# Side-chain edits to a helical minibinder against a DUF503 protein

The binder covers a largely hydrophobic face of a bacterial DUF503 domain-containing protein, formed by several β-strands and their neighbouring loops. All structures and binding outcomes here are computed, and none is measured.

Target sequence: MKSRTKIGLLRVYFHIDEAQSLKQKRQVMRSIKDRLSNQFNVAVAEIGSNDLWQAGELAVVTVANEHQFVDSMLQKINNFFEEELPIRVIEGRIEIF

Starting binder, 81 residues: MSASVKFVLAILKLVYKFIKKDKDPSKDFLSIIYNAISILKGDDDVIKSVLKALKKEAKKKDKTDDDVLKILKKAIKKLEQ

In silico complex, binder last:
């Protein structure tokens, strides 16, 4: 069986209900990106909702050599968004390439 | 260096390190990288140039693992300039 490199992409749209300014949003977004990069072997970027201070969109990218490993990592990251961050997840989309 | 360039650079370095260790990327892997990166808002000219190069190389047939690594290293070097 051939090993195949897969790239996983998780896009998460969420609300930051307690943010009262774009400055507060930027602080939350920076914290989330730092925590993701420290805890997981991923690349992270903001991908939208830049002018909305109570909403955020992040892309998280990972790579592995099997679909199951990519899927498992993205599920762990999705759980991290749902359970450990001070945000309310609205939608998460997973794509594996 | 802009935030977009830093992110694309991080993606390429993550992937390069992974392929160098494994040495068996799929034949359509450059298309996969192109597609994954193309969702980024890209007003940055260097990112546009890198995406154009990746799309061009993705159309070529019979790429070796070493060819893919060379293409990725060239893209990384261009972004780091």
């Amino acid at each position: 069986m051939k090993s195949r490199t897969k790239i996983g992409l998780l896009r998460v749209y969420f609300h930051i209900d307690e943010a009262q300014s774009l400055k507060q949003k930027r602080q939350v977004m920076r914290s989330i990106k730092d925590r993701l990069s420290n805890q997981f072997n991923v690349a992270v970027a903001e991908i939208g909702s830049n002018d909305l201070w109570q909403a955020g969109e992040l892309a998280v990218v990972t790579v592995a050599n099997e679909h199951q490993f990519v899927d498992s990592m993205l599920q762990k990251i999705n759980n991290f968004f749902e359970e450990e961050l001070p945000i309310r997840v609205i939608e998460g989309r997973i794509e594996i390439f | 260096m802009s935030a977009s360039v830093k992110f694309v650079l991080a993606i390429l370095k993550l992937v390069y390190k992974f392929i160098k260790k494994d040495k068996d990327p799929s034949k359509d892997f450059l298309s996969i990288i192109y597609n994954a990166i193309s969702i980024l808002k890209g007003d940055d000219d260097v990112i546009k140039s890198v995406l154009k190069a990746l799309k061009k190389e993705a159309k070529k047939k019979d790429k070796t693992d070493d060819d893919v690594l060379k293409i990725l290293k060239k893209a990384i070097k261009k972004l780091e300039q």

Binder helix 1 meets the target through F7, I11, L14 and F18, and helix 2 through F29, I32, N35, A36 and I39. Each trial edits the best design so far, called the parent sequence, and is compared with it.

## L14→S

Binder L14, in helix 1, rests against target N41, T62 and V63. Set against the parent sequence, L14→S is predicted to bind less well and is dropped. No reliable pose emerges, probably because a small polar serine cannot replace leucine's hydrophobic bulk.

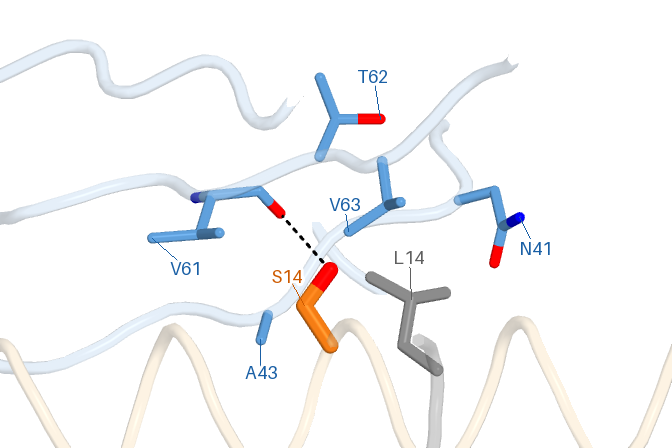
L14→S beside target N41, T62 and V63, with the old side chain gray, the new one orange and target residues blue. Only one of the repeated predictions is pictured each time, with dashes for its possible hydrogen bonds; some don't hold up in repeat predictions, and the text doesn't count them.

## D22→N

Binder D22, in helix 1, only grazes target T5. Predicted binding after D22→N is much stronger, and the variant becomes the parent sequence. N22 makes no consistent target contact, but binder I33 and A36 now reach target I7. Removing the charge may help the helices settle, although the local contacts do not explain the gain.

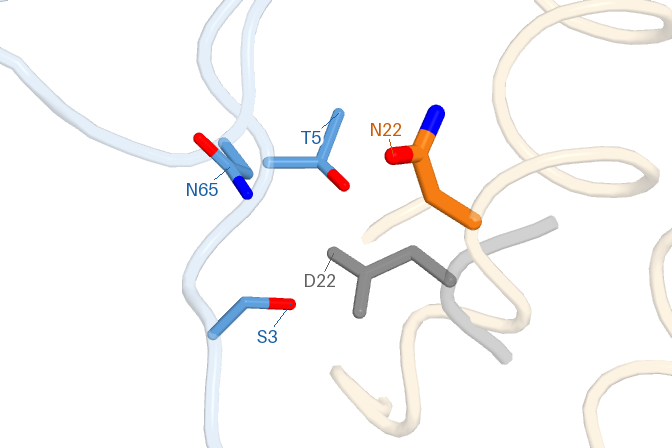
D22→N beside target S3, T5 and N65.

## F18→N

Binder F18, in helix 1, lies against target T5, V63, A64 and N65. The computed verdict on F18→N is a loss, so phenylalanine stays. Of those partners N18 keeps only V63, and binder I33 leaves target I7. The small amide probably covers too little of this patch.

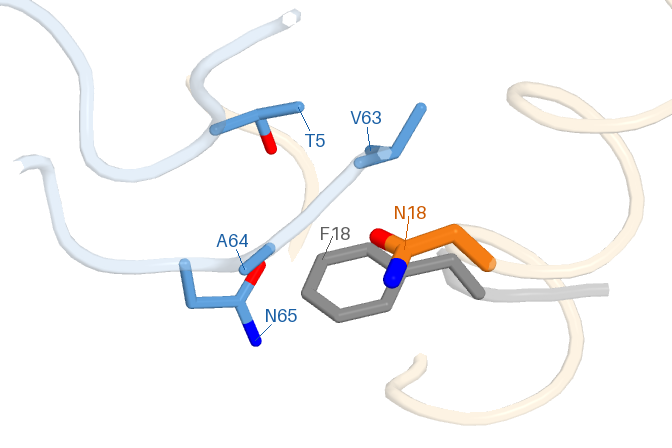
F18→N beside target T5, V63, A64 and N65.

## S26→M

Binder S26, in the loop between the helices, brushes target R4 and T5. Carrying S26→M, the binder is expected to be much weaker, and the edit is discarded. M26 finds no stable partner. Binder F7 trades target A43 for I47, and binder N35 loses target F97, suggesting that the bulkier loop residue shifts both helices.

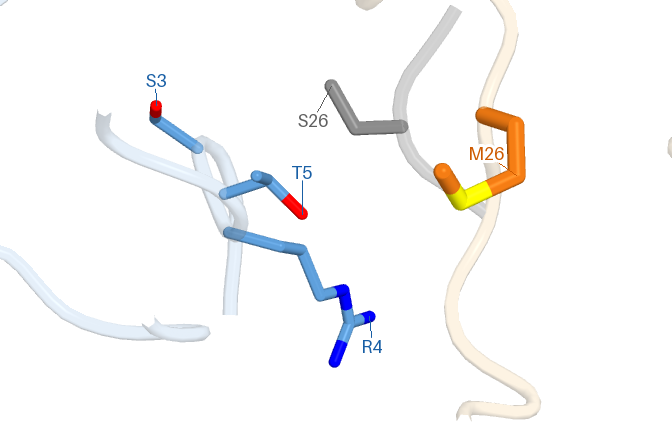
S26→M beside target S3, R4 and T5.

## A36→I

Binder A36, in helix 2, contacts target I7 and F97. For predicted binding, A36→I is about neutral, and the parent sequence stands. I36 keeps both partners, while binder I33 loses target I7 and binder N35 loses target F97. The added bulk may simply displace neighbouring contacts.

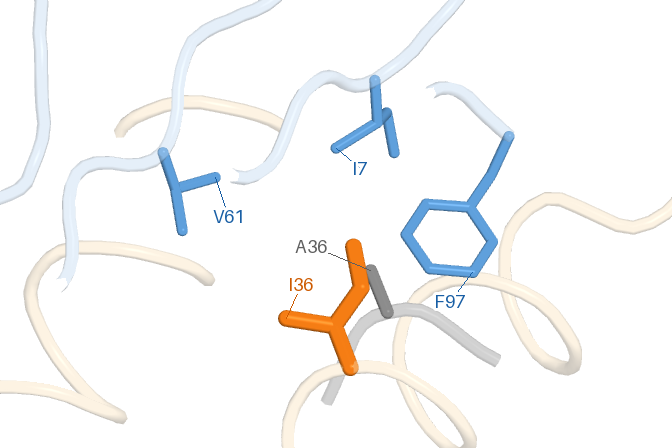
A36→I beside target I7, V61 and F97.

## F18→W + I33→A

Binder F18 covers target T5 and V63 to N65, while binder I33, in helix 2, touches target I7. In this binder, F18→W + I33→A sharply reduces predicted binding, and neither edit is kept. The pose is uncertain. Tryptophan may crowd its site and alanine may leave a gap, but their effects cannot be separated.

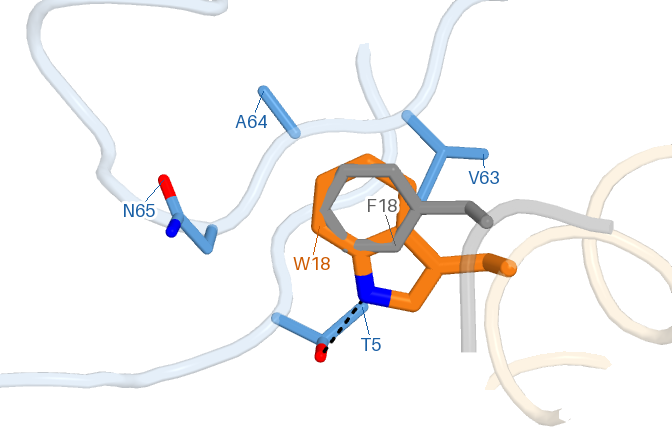
F18→W beside target T5, V63, A64 and N65.

## L40→F

Binder L40, in helix 2, sits against target L9. Compared with the parent sequence, L40→F is superior in predicted binding and is carried forward. F40 keeps target L9 and adds A59. The larger ring probably bridges these nonpolar strand residues better than leucine does.

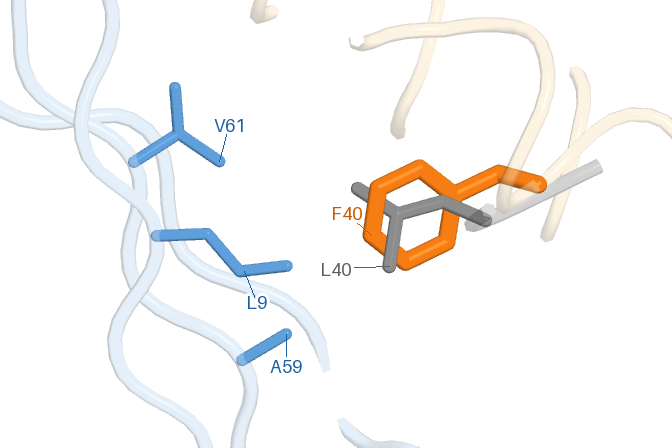
L40→F beside target L9, A59 and V61.

## F7→E + A36→V

Binder F7, in helix 1, spans target A43, V44, A45, A59 and V61, and binder A36 touches target I7 and F97. Modelled binding after F7→E + A36→V is much weaker, and the pair is dropped.

E7 forms a salt bridge with target K33 and a hydrogen bond to the backbone of target E46, but lies near E46's like charge and keeps only A45 of its old partners. V36 retains only target F97, and binder L14 loses target V61 and T62. Replacing a ring with a charge on a hydrophobic patch is the likelier cause, though this trial does not isolate it.

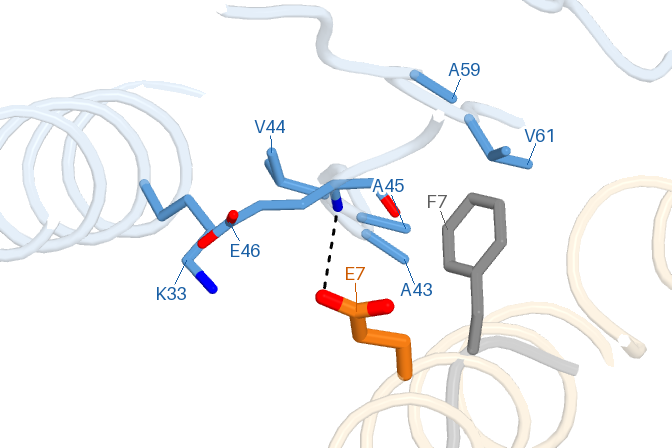
F7→E beside target K33, A45, E46 and V61.

## L14→I

Binder L14 now contacts target N41, V42, V61, T62 and V63. The prediction for L14→I is a loss, and leucine stays. I14 gains target A43 but gives up N41 and V63, while binder F7 shifts and binder F29 leaves target I7. Since serine also fares worse, the site seems to require leucine's shape as well as its hydrophobicity.

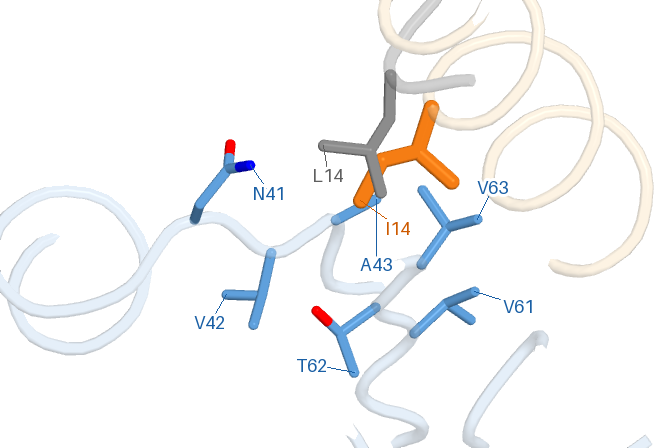
L14→I beside target N41, V42, A43, V61, T62 and V63.

## P25→A + I39→L

Binder P25, in the loop, touches target K2, and binder I39, in helix 2, touches target F97. With P25→A + I39→L, predicted binding is about the same, so the parent sequence is unchanged. A25 has no lasting contact, while L39 still meets target F97. Either aliphatic shape appears acceptable there, unless the two edits offset each other.

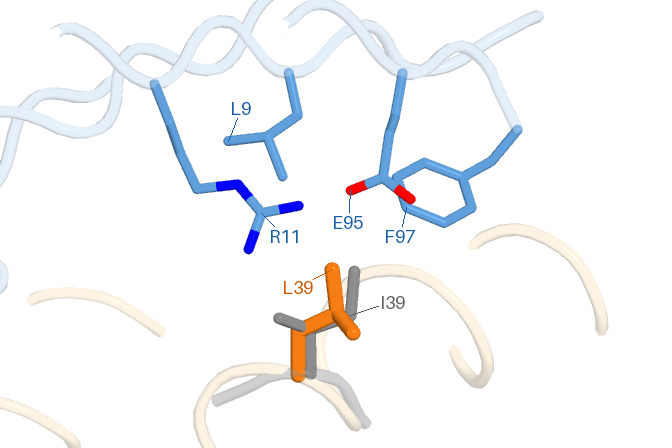
I39→L beside target L9, R11, E95 and F97.

## A10→I

Binder A10, in helix 1, makes slight contact with target A43. For computed binding, A10→I is strongly detrimental and is not kept. The binder adopts a different pose, with I10 against target I47. The original arrangement probably lacks room for a branched side chain here.

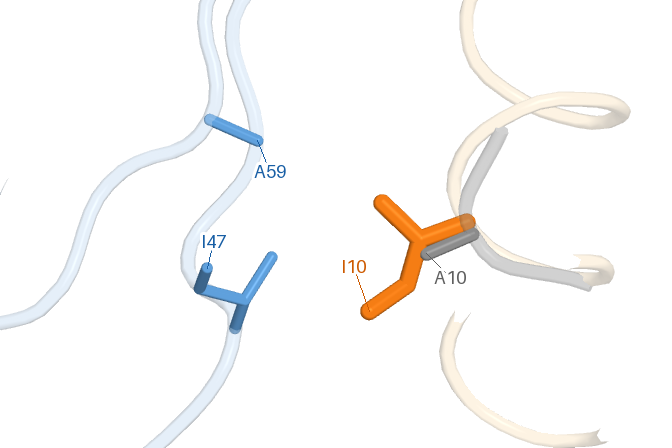
A10→I beside target I47 and A59, with the old binder laid onto the new pose.

## D24→N + P25→E

In the binder's loop, D24 grazes target T5 and P25 rests on target K2. D24→N + P25→E boosts predicted binding, and both edits enter the parent sequence. N24 hydrogen-bonds to target T5, while E25 only brushes target K2 and T5. The new bond may anchor the loop, but neither edit can be credited alone.

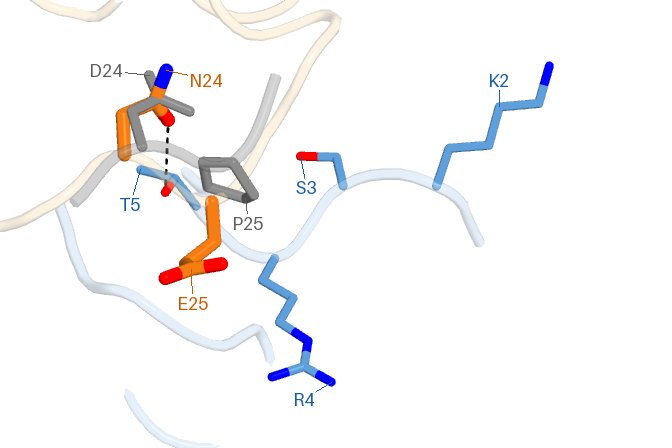
D24→N + P25→E beside target K2, S3, R4 and T5.

## V15→T + F18→N

In helix 1, binder V15 lightly touches target I7, and binder F18 covers target T5 and V63 to N65. Set against the parent sequence, V15→T + F18→N is far inferior in predicted binding and is discarded. T15 skims target I7 and V63, N18 holds only V63, and binder F29 loses target I7. Two polar substitutions probably erode the hydrophobic face of helix 1.

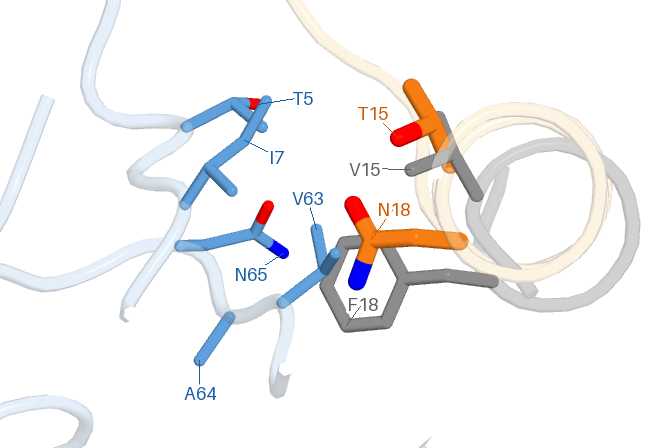
V15→T + F18→N beside target T5, I7, V63, A64 and N65.

## F18→N in the current parent sequence

Binder F18 has the same four partners and is edited alone. Predicted binding after F18→N is weaker, so the ring stays. N18 touches target V63 and hydrogen-bonds to target T5, and binder N22 bonds to target N65, but binder F29 again loses target I7. These bonds apparently cannot replace the ring's packing. The larger loss in the preceding trial suggests that V15→T adds its own cost.

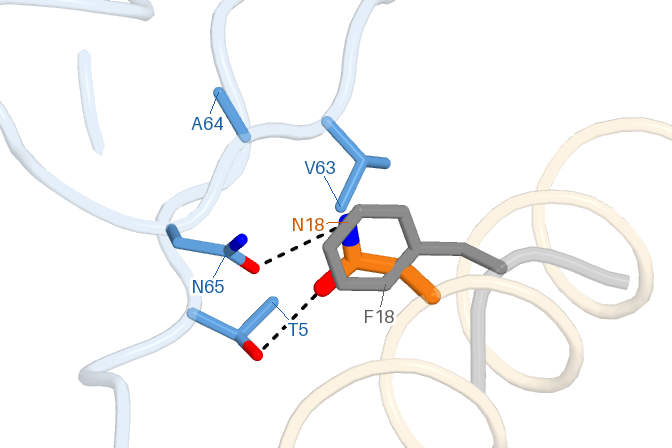
F18→N beside target T5, V63, A64 and N65.

## F18→R + I32→M

Binder F18 occupies its usual patch, and binder I32, in helix 2, contacts target I7 and F97. The computed verdict on F18→R + I32→M is a large loss, and neither edit is retained. No dependable pose results. A charge in place of the ring, a more flexible side chain at position 32, or both could be responsible.

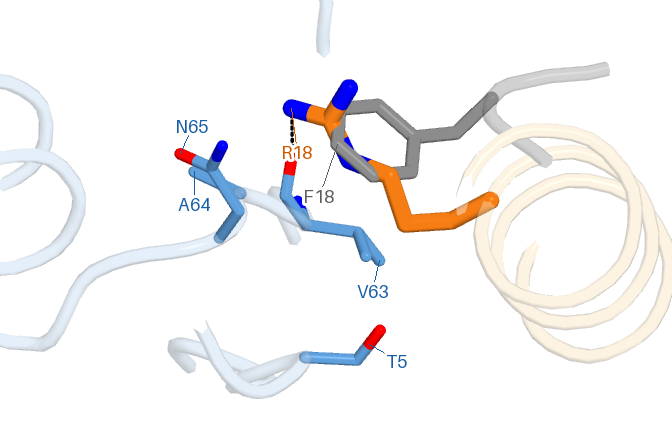
F18→R beside target T5, V63, A64 and N65.

## K23→G + A36→V

Binder K23, in the loop, has no consistent target contact, and binder A36 touches target I7 and F97. Carrying K23→G + A36→V, the binder is predicted to be stronger and becomes the parent sequence. G23 grazes target T5 and V36 keeps both partners. Binder E25 gains target S3 and binder F40 gains target I47, while binder F7 loses target V61.

Glycine may let the loop settle, and valine may add modest filling, but neither is isolated. The presence of A36→V here also points toward F7→E as the cause of that earlier pair's loss.

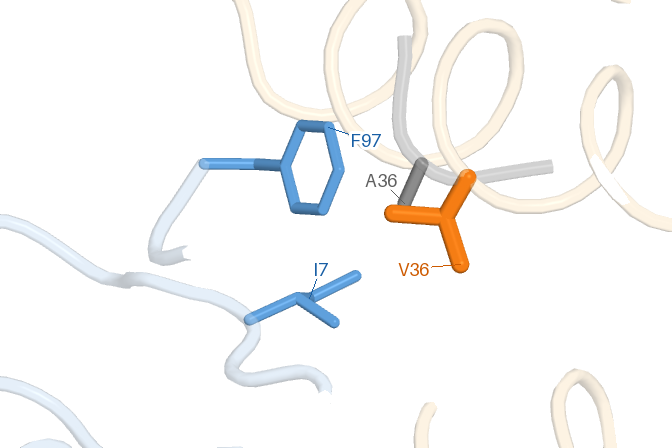
A36→V beside target I7 and F97.

## The resulting design

The best design carries D22→N + K23→G + D24→N + P25→E + A36→V + L40→F. Its modelled interface is confident, and its predicted binding far exceeds that of the starting binder.

Final binder: MSASVKFVLAILKLVYKFIKKNGNESKDFLSIIYNVISIFKGDDDVIKSVLKALKKEAKKKDKTDDDVLKILKKAIKKLEQ

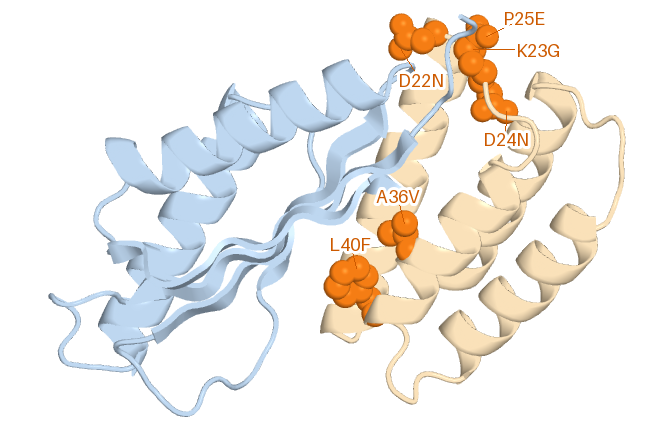
The final complex, with the target pale blue, the binder pale orange and side chains that differ from the start as orange spheres.

## What the target wants from a binder

The predictions favor a hydrophobic face across both helices. On helix 1, this means an aromatic ring at binder position 7 over target A43 to A45, leucine at 14 against target V61 to V63, and phenylalanine at 18 between target T5 and V63 to N65. Binder I11, never edited, covers target V61.

On helix 2, binder F29, I32, V36 and I39 cover target I7 and F97, with some latitude among aliphatic residues at 36 and 39. Phenylalanine is favored over leucine at 40, where it reaches target L9, I47 and A59. Around the loop, the predictions favor N22, G23, N24 and E25, the last two hydrogen-bonding to target T5, E25 through a backbone bond.

The predictions disfavor added bulk at binder positions 10 and 26, β-branching at 14, and polar or charged replacements at 7, 14, 18 and probably 15. New hydrogen bonds or a salt bridge do not appear to repay lost hydrophobic packing on this surface.